The starting design is a 65-residue minibinder that lays two helices across a bacterial 3-hydroxyacyl-CoA dehydrogenase C-terminal domain-containing protein. All structures and binding effects here are computed, not measured.

Target: MRAVAFARQLKQEPVMVADGPGLVRARVVCCLINEAVSALMEGVASAEDIDKAMKLGTNYPYGPLEWADFIGLDTVLGILTGLFKEWGEDRYRPCPLLRHMVAARQLGRKTGQGFFSYNKAE

Starting design: SEKLSPEEVEFLLDFLERMIENAKKNPSLAAVARRIGKAALELLAEDGGVPEEELEEFYDLIFNN

Structure prediction before any mutation:
């Protein structure tokens, strides 16, 4: 049985919800975000191209980096830090670029600057 | 944090399918797709209970293109 067919037989639709009713938990989204940030840090592609390649679903018109800017990079870092402390797995180890941006207070939409620029430049 | 919900499994599978289609349309984005697709596959394998043989199909599509 194909895994996709199995999941669709359960008649469940994906929902992007860092803040949703528990349909897709922050752990899943933050792991994808962390890998996207690593790709950016290593120069695999621009932030724009990473997000073009990685739309999060039909109902999620955002890529992982724009979504991180929406959530807040400090929140993403906090979630990954907690997961890394709890499980000790490298997939949860926060990317150094993420830590650097948080330390520089480039937190996303709420500060006007994250992986992308928002509002009027300051 | 061992188990993905059925909703999370469907999210990751849908994400992988879309990512593969985007990489086919835009070959310049294939390296990004392979990188993040691997992370999604690892979540499915480690936490999702998806049979390894089903994931091999996605590994082949991502890494042998």
């Amino acid at each position: 049985m194909r895994a996709v067919a199995f999941a669709r037989q359960l008649k469940q639709e994906p929902v992007m919800v860092a803040d949703g009713p528990g349909l897709v938990r922050a752990r899943v989204v933050c792991c994808l975000i962390n890998e996207a940030v690593s790709a950016l840090m290593e120069g695999v592609a621009s932030a724009e191209d990473i997000d073009k390649a990685m739309k999060l679903g039909t109902n999620y018109p955002y890529g992982p980096l724009e979504w991180a800017d929406f959530i807040g990079l400090d929140t993403v870092l906090g979630i990954l830090t907690g997961l890394f402390k709890e499980w000790g797995e490298d997939r949860y180890r926060p990317c150094p670029l993420l830590r650097h941006m948080v330390a520089a207070r480039q937190l996303g939409r709420k500060t006007g600057q994250g992986f992308f620029s928002y509002n009027k430049a300051e | 944090s061992e188990k993905l919900s059925p909703e999370e499994v469907e999210f990751l599978l849908d994400f992988l399918e879309r990512m593969i289609e985007n990489a086919k349309k835009n070959p310049s984005l294939a390296a990004v797709a392979r990188r993040i697709g691997k992370a999604a596959l690892e979540l499915l394998a480690e936490d999702g209970g998806v049979p390894e043989e089903e994931l091999e199909e996605f590994y082949d599509l991502i890494f042998n293109n």

The binder's F11, L12, F15, V32 and I36 cover a greasy target surface that includes V28, L32, M54 and L56. Around it, the binder's E8 and D47 pair with target arginines, and its R35 with target glutamates. Each mutant is compared with the baseline, the best design so far.

## E2P+A39N

True or false: would E2P+A39N outperform the starting design? True, by prediction, and it becomes the baseline. The binder's A39 only rests against target E35, while N39 adds a hydrogen bond, a plausible source of the gain. Position 2 has no steady contact either way, but the pose shifts, so neither replacement can take sole credit.

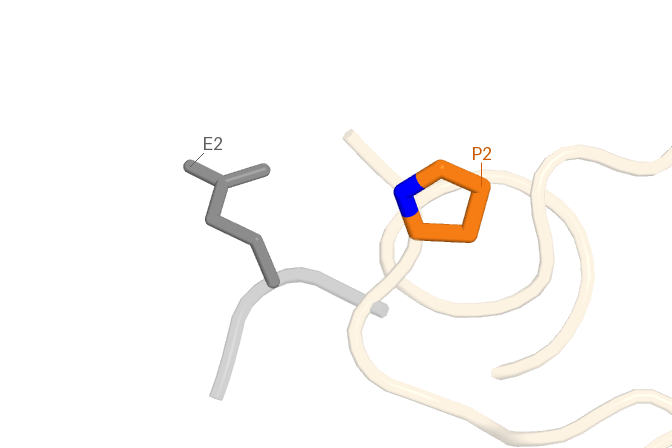
E2P in overlaid binders, old side chain gray and new orange, with no target residue (blue in other close-ups) near enough to draw. The close-ups each come from a single predicted structure, whose polar contacts are dashed; a bond that most other predictions lack is treated as absent in the text.

## E8I+N22S+I36L

Could E8I+N22S+I36L boost binding? No, predicted binding falls sharply. The binder's I8 keeps nonpolar contacts but cannot replace E8's salt bridge to target R27. Its S22 moves a backbone hydrogen bond from target K52 to A53, and its L36 trades target E35 and M54 for A36. Neighboring packing also loosens, suggesting a poorer overall fit.

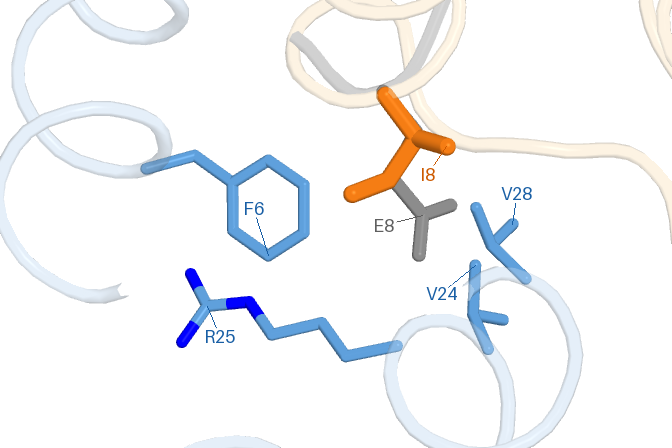
E8I, overlaid, beside target F6, V24, R25 and V28.

## R18L+N22E

Is it true that R18L+N22E would impair recognition? Yes, severely, in the prediction. The binder's L18 still reaches the target loop at G57, but its E22 loses N22's hydrogen bond to the target K52 backbone. A charged glutamate cannot donate to a carbonyl as asparagine can, which may contribute.

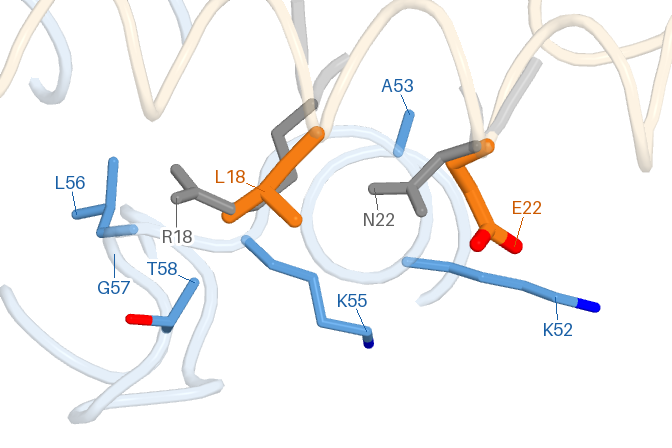
R18L and N22E near target K52, A53 and K55 through T58.

## L4N+E8D

What does L4N+E8D do to binding strength? The computed strength drops steeply. The binder's N4 gains a hydrogen bond to target R27, and its D8 keeps the salt bridge there. However, D8 leaves target V24, and the binder's N39 loses its bond to target E35. These changes only partly explain so large a fall.

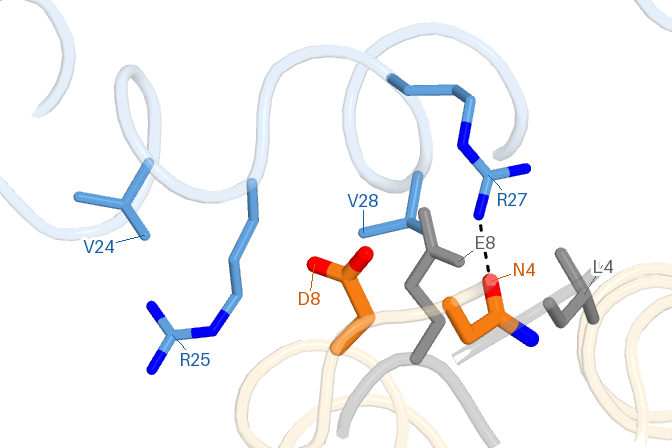
L4N and E8D near target V24, R25, R27 and V28.

## E8F+L29A+L43V

Does binding drop with E8F+L29A+L43V? Yes, heavily by prediction, and no reliable pose emerges. The binder loses the acid that paired with target R27 and shortens two leucines, which had rested on target D49, K52, A53 and R91. Any of these losses could matter.

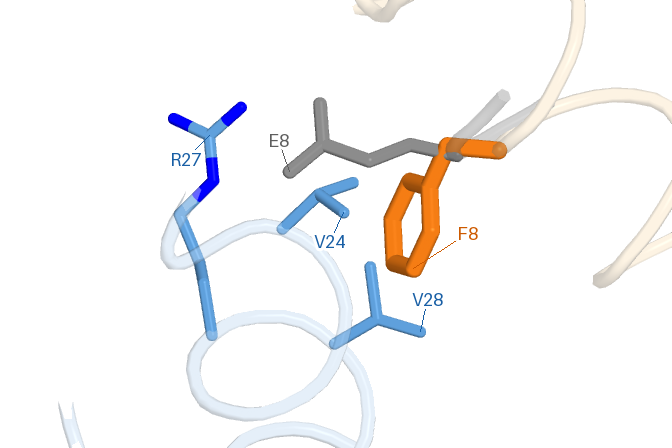
E8F, overlaid, beside target V24, R27 and V28.

## E7F+N22R+L43K

What is the consequence of E7F+N22R+L43K? None, roughly, in predicted binding, so the baseline stays. The binder's F7 trades a salt bridge with target R25 for packing on V24, and its K43 largely lets go of target R91. Its R22 donates hydrogen bonds to the target backbone at A53 and K55, perhaps compensating.

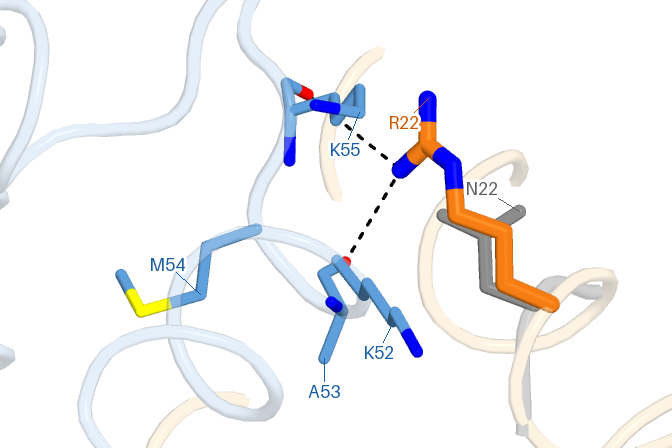
N22R beside target K52, A53, M54 and K55.

## A31L+I36K

True or false: would A31L+I36K beat the baseline? False, it is predicted to do far worse, with no dependable pose. The binder's A31 only grazed target V44, but its I36 sat against target E35 and M54. Putting a charge beside that greasy methionine is a likely cost.

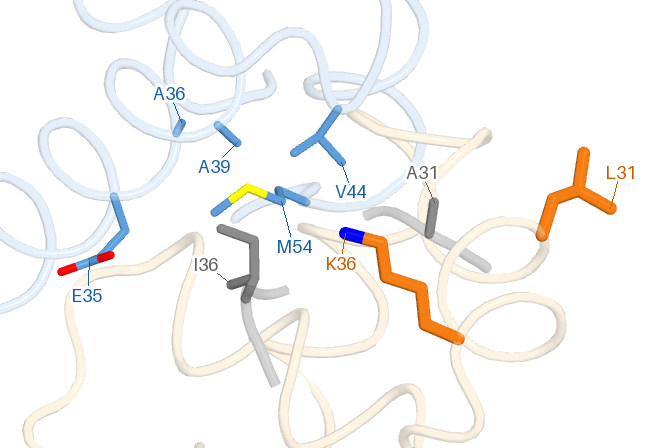
A31L and I36K, overlaid, near target E35, A36, A39, V44 and M54.

## L43F+D47E

Could L43F+D47E strengthen binding? Yes, it likely does, and both replacements are kept. The binder's L43 touched only target R91, whereas F43 spans C31 and R91, suggesting room for a broad ring. The binder's E47 loses D47's salt bridge to R91 and stays near the like-charged target E89, so packing is the more apparent gain.

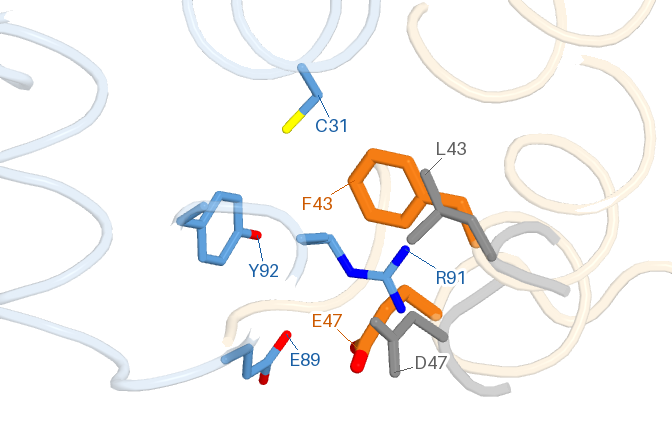
L43F and D47E near target C31, E89, R91 and Y92.

## E8D+M19L

Is it true that E8D+M19L would impair recognition? No, modelled recognition improves, making this the baseline. The binder's D8 pairs with target R25 instead of R27, while its E47 picks up R27 and R91. Its L19 settles on target A53, which M19 only brushed. E8D also appeared in a losing mutant, so context evidently matters.

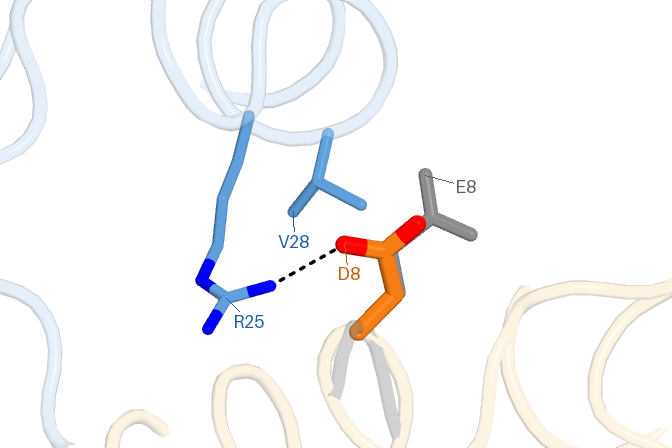
E8D, overlaid, beside target R25 and V28.

## R18E+A31P

How does R18E+A31P affect binding strength? It falls greatly in the prediction. The binder's R18 donated hydrogen bonds to the target backbone at K55 and L56, whereas E18 makes one to G57. The binder's P31 still just grazes target V44, but proline may strain the second helix.

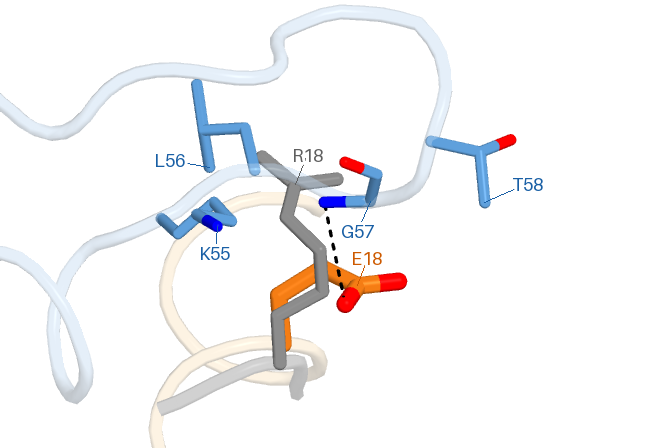
R18E beside target K55, L56, G57 and T58.

## E17Y+E57D

Does binding drop with E17Y+E57D? No, it is expected to hold about steady, and the baseline stands. Both binder glutamates only skimmed the target's N-terminal end, and neither replacement makes a lasting contact.

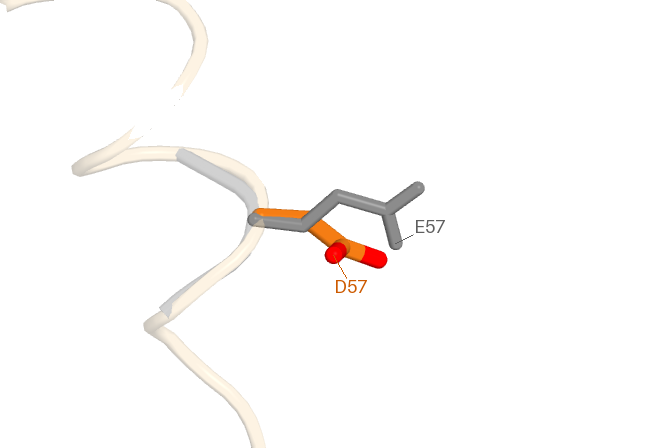
E57D, overlaid, with no target residue near enough to draw.

## K3R+L29V

Which word describes the consequence of K3R+L29V? Decline, and the predicted decline is large. Binder position 3 hardly reaches target R27 either way. The binder's L29 covered target D49, K52 and A53, but V29 touches only A53, and the nearby N22 loses its bond to target K52. Valine seems too short here.

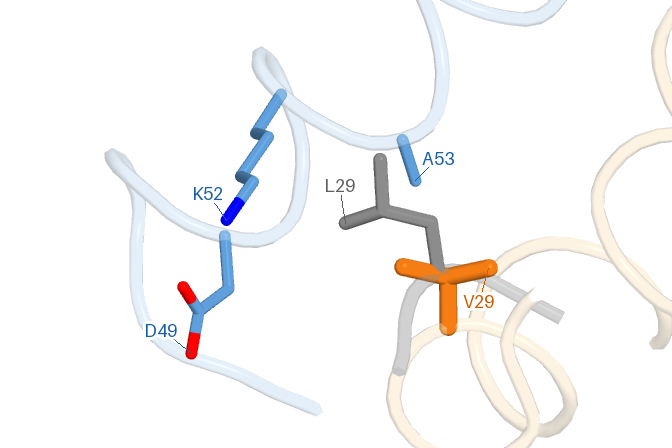
L29V beside target D49, K52 and A53.

## L13K+A40V+N65Q

True or false: would L13K+A40V+N65Q outperform the baseline? True, as computed, and all three carry forward. The binder's V40 newly brushes target L32, its K13 gives up a faint touch on target A7, and position 65 stays free. These contacts do not explain the gain.

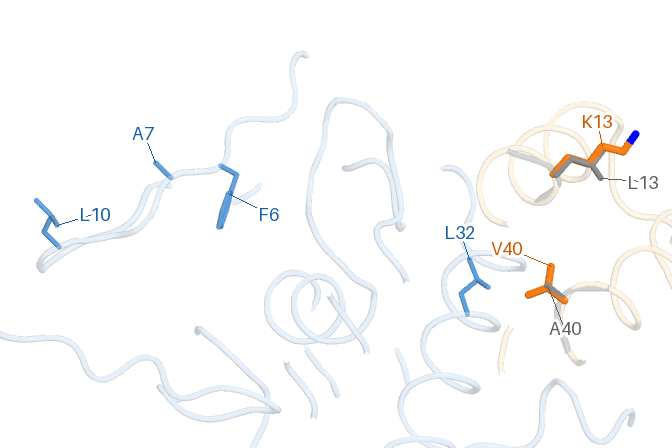
L13K and A40V near target F6, A7, L10 and L32.

## D8G+L19F+F43M

Could D8G+L19F+F43M improve binding? No, it likely weakens it greatly, and the pose becomes uncertain. The binder loses its D8 salt bridge to target R25, gains bulk where L19 met target A53 and M54, and gives up the ring against target V28, C31 and R91. Blame cannot be apportioned.

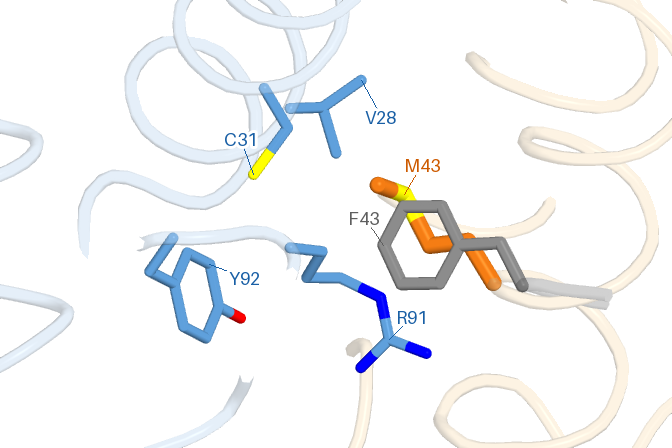
F43M near target V28, C31, R91 and Y92.

## F15Q+F43M

Is it true that F15Q+F43M would impair recognition? Yes, predicted recognition worsens. The binder's Q15 gains a hydrogen bond to the target K55 backbone but loses F15's contact with target L32. Its M43 keeps target C31 and R91 but misses V28. Both rings seem to reach greasy surface that their replacements cannot.

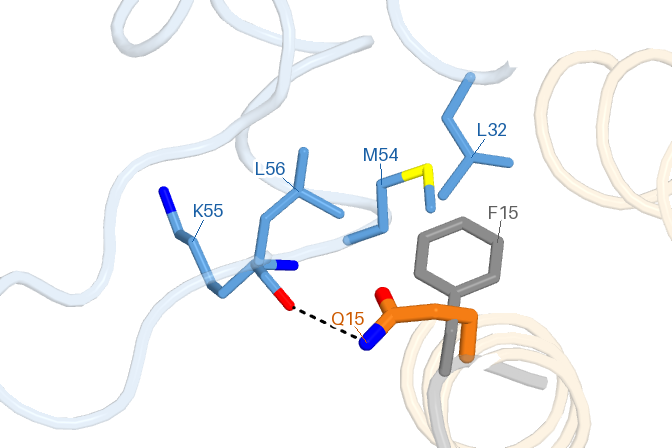
F15Q beside target L32, M54, K55 and L56.

## L4E+I36V+E47Y

What is the impact of L4E+I36V+E47Y? Modelled binding strength decreases. The binder's Y47 forfeits salt bridges to target R27 and R91 and a hydrogen bond to Y92. Its E4, formerly a leucine lying on R27, takes over both arginines, apparently without making up the loss. Its smaller V36 keeps target M54 but leaves E35.

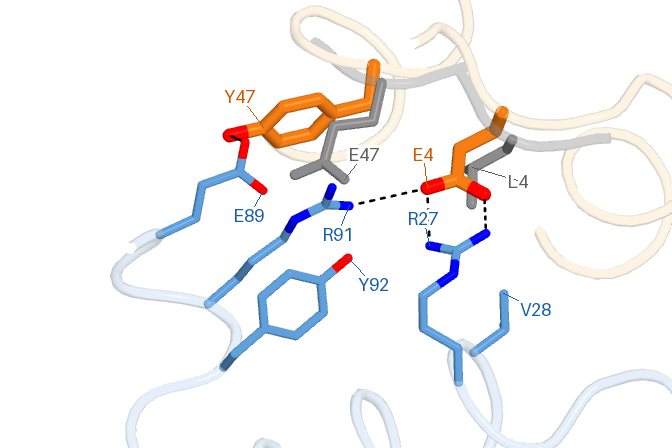
L4E and E47Y near target R27, V28, E89, R91 and Y92.

## L19Y+L29F

Does binding drop with L19Y+L29F? Yes, substantially, by prediction. Both binder rings touch the same target residues as the leucines did, around A53. Yet the binder's R18 and N22 each lose a hydrogen bond to the target backbone, so the added bulk may prop the surfaces apart.

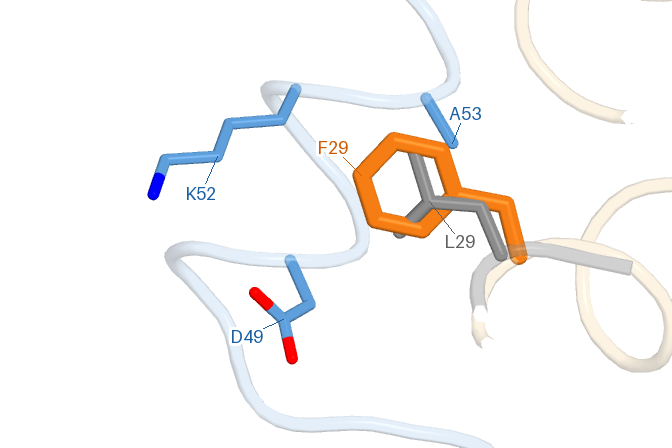
L29F beside target D49, K52 and A53.

## F11Q+L19E

What follows from F11Q+L19E? Decline, a steep one in computed binding. The binder's Q11 abandons target R25, V28 and V29 for a backbone hydrogen bond to L23. Its E19 likewise leaves target A53 and M54 for G57. Polar bonds appear to be poor payment for this packing.

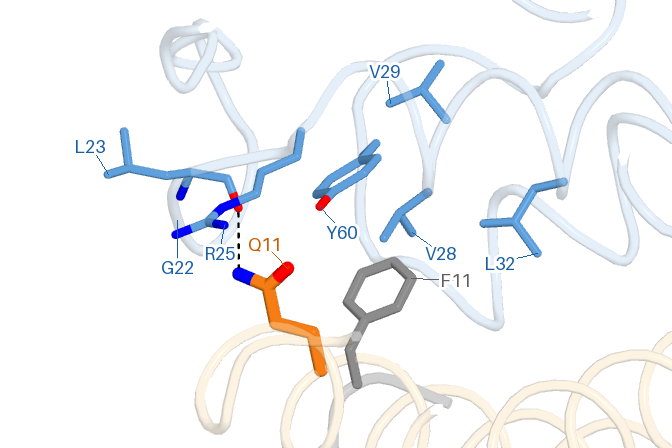
F11Q near target G22, L23, R25, V28, V29, L32 and Y60.

## What this target wants

The best design carries E2P+E8D+L13K+M19L+A39N+A40V+L43F+D47E+N65Q. It is predicted to bind far better than the start, with a confidently modelled interface.

Its sequence: SPKLSPEDVEFLKDFLERLIENAKKNPSLAAVARRIGKNVLEFLAEEGGVPEEELEEFYDLIFNQ

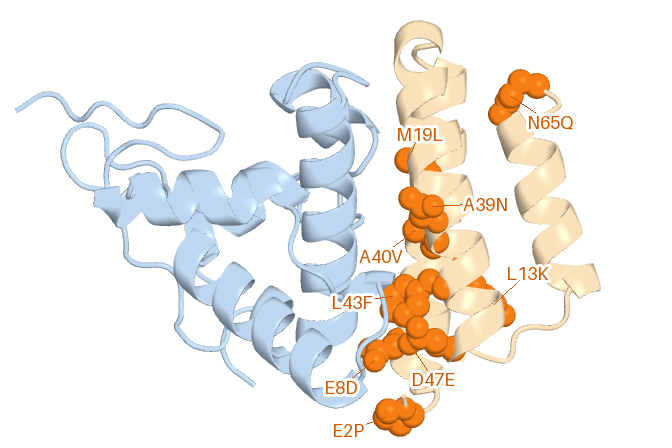
The final complex, target pale blue and binder pale orange, with side chains changed from the start as orange spheres.

Since replacements came in groups, lessons about single positions remain inferences. The predictions favor a nonpolar core: binder F11, L12 and F15 over the target surface around V28 and L32, and binder L19, L29, V32 and I36 around target A53 and M54. Leucine seems the best size tried at binder positions 19 and 29, while 43 suits a phenylalanine spanning target V28, C31 and R91.

Around that core, they favor hydrogen bond donors at binder positions 18 and 22, facing the target backbone from K52 to L56, and asparagine at 39, facing target E35. Acids at binder positions 8 and 47 complement target R25, R27 and R91. The predictions argue against removing those acids or donors, putting polar groups in the core, enlarging the leucines beside target A53, or placing proline within the second helix.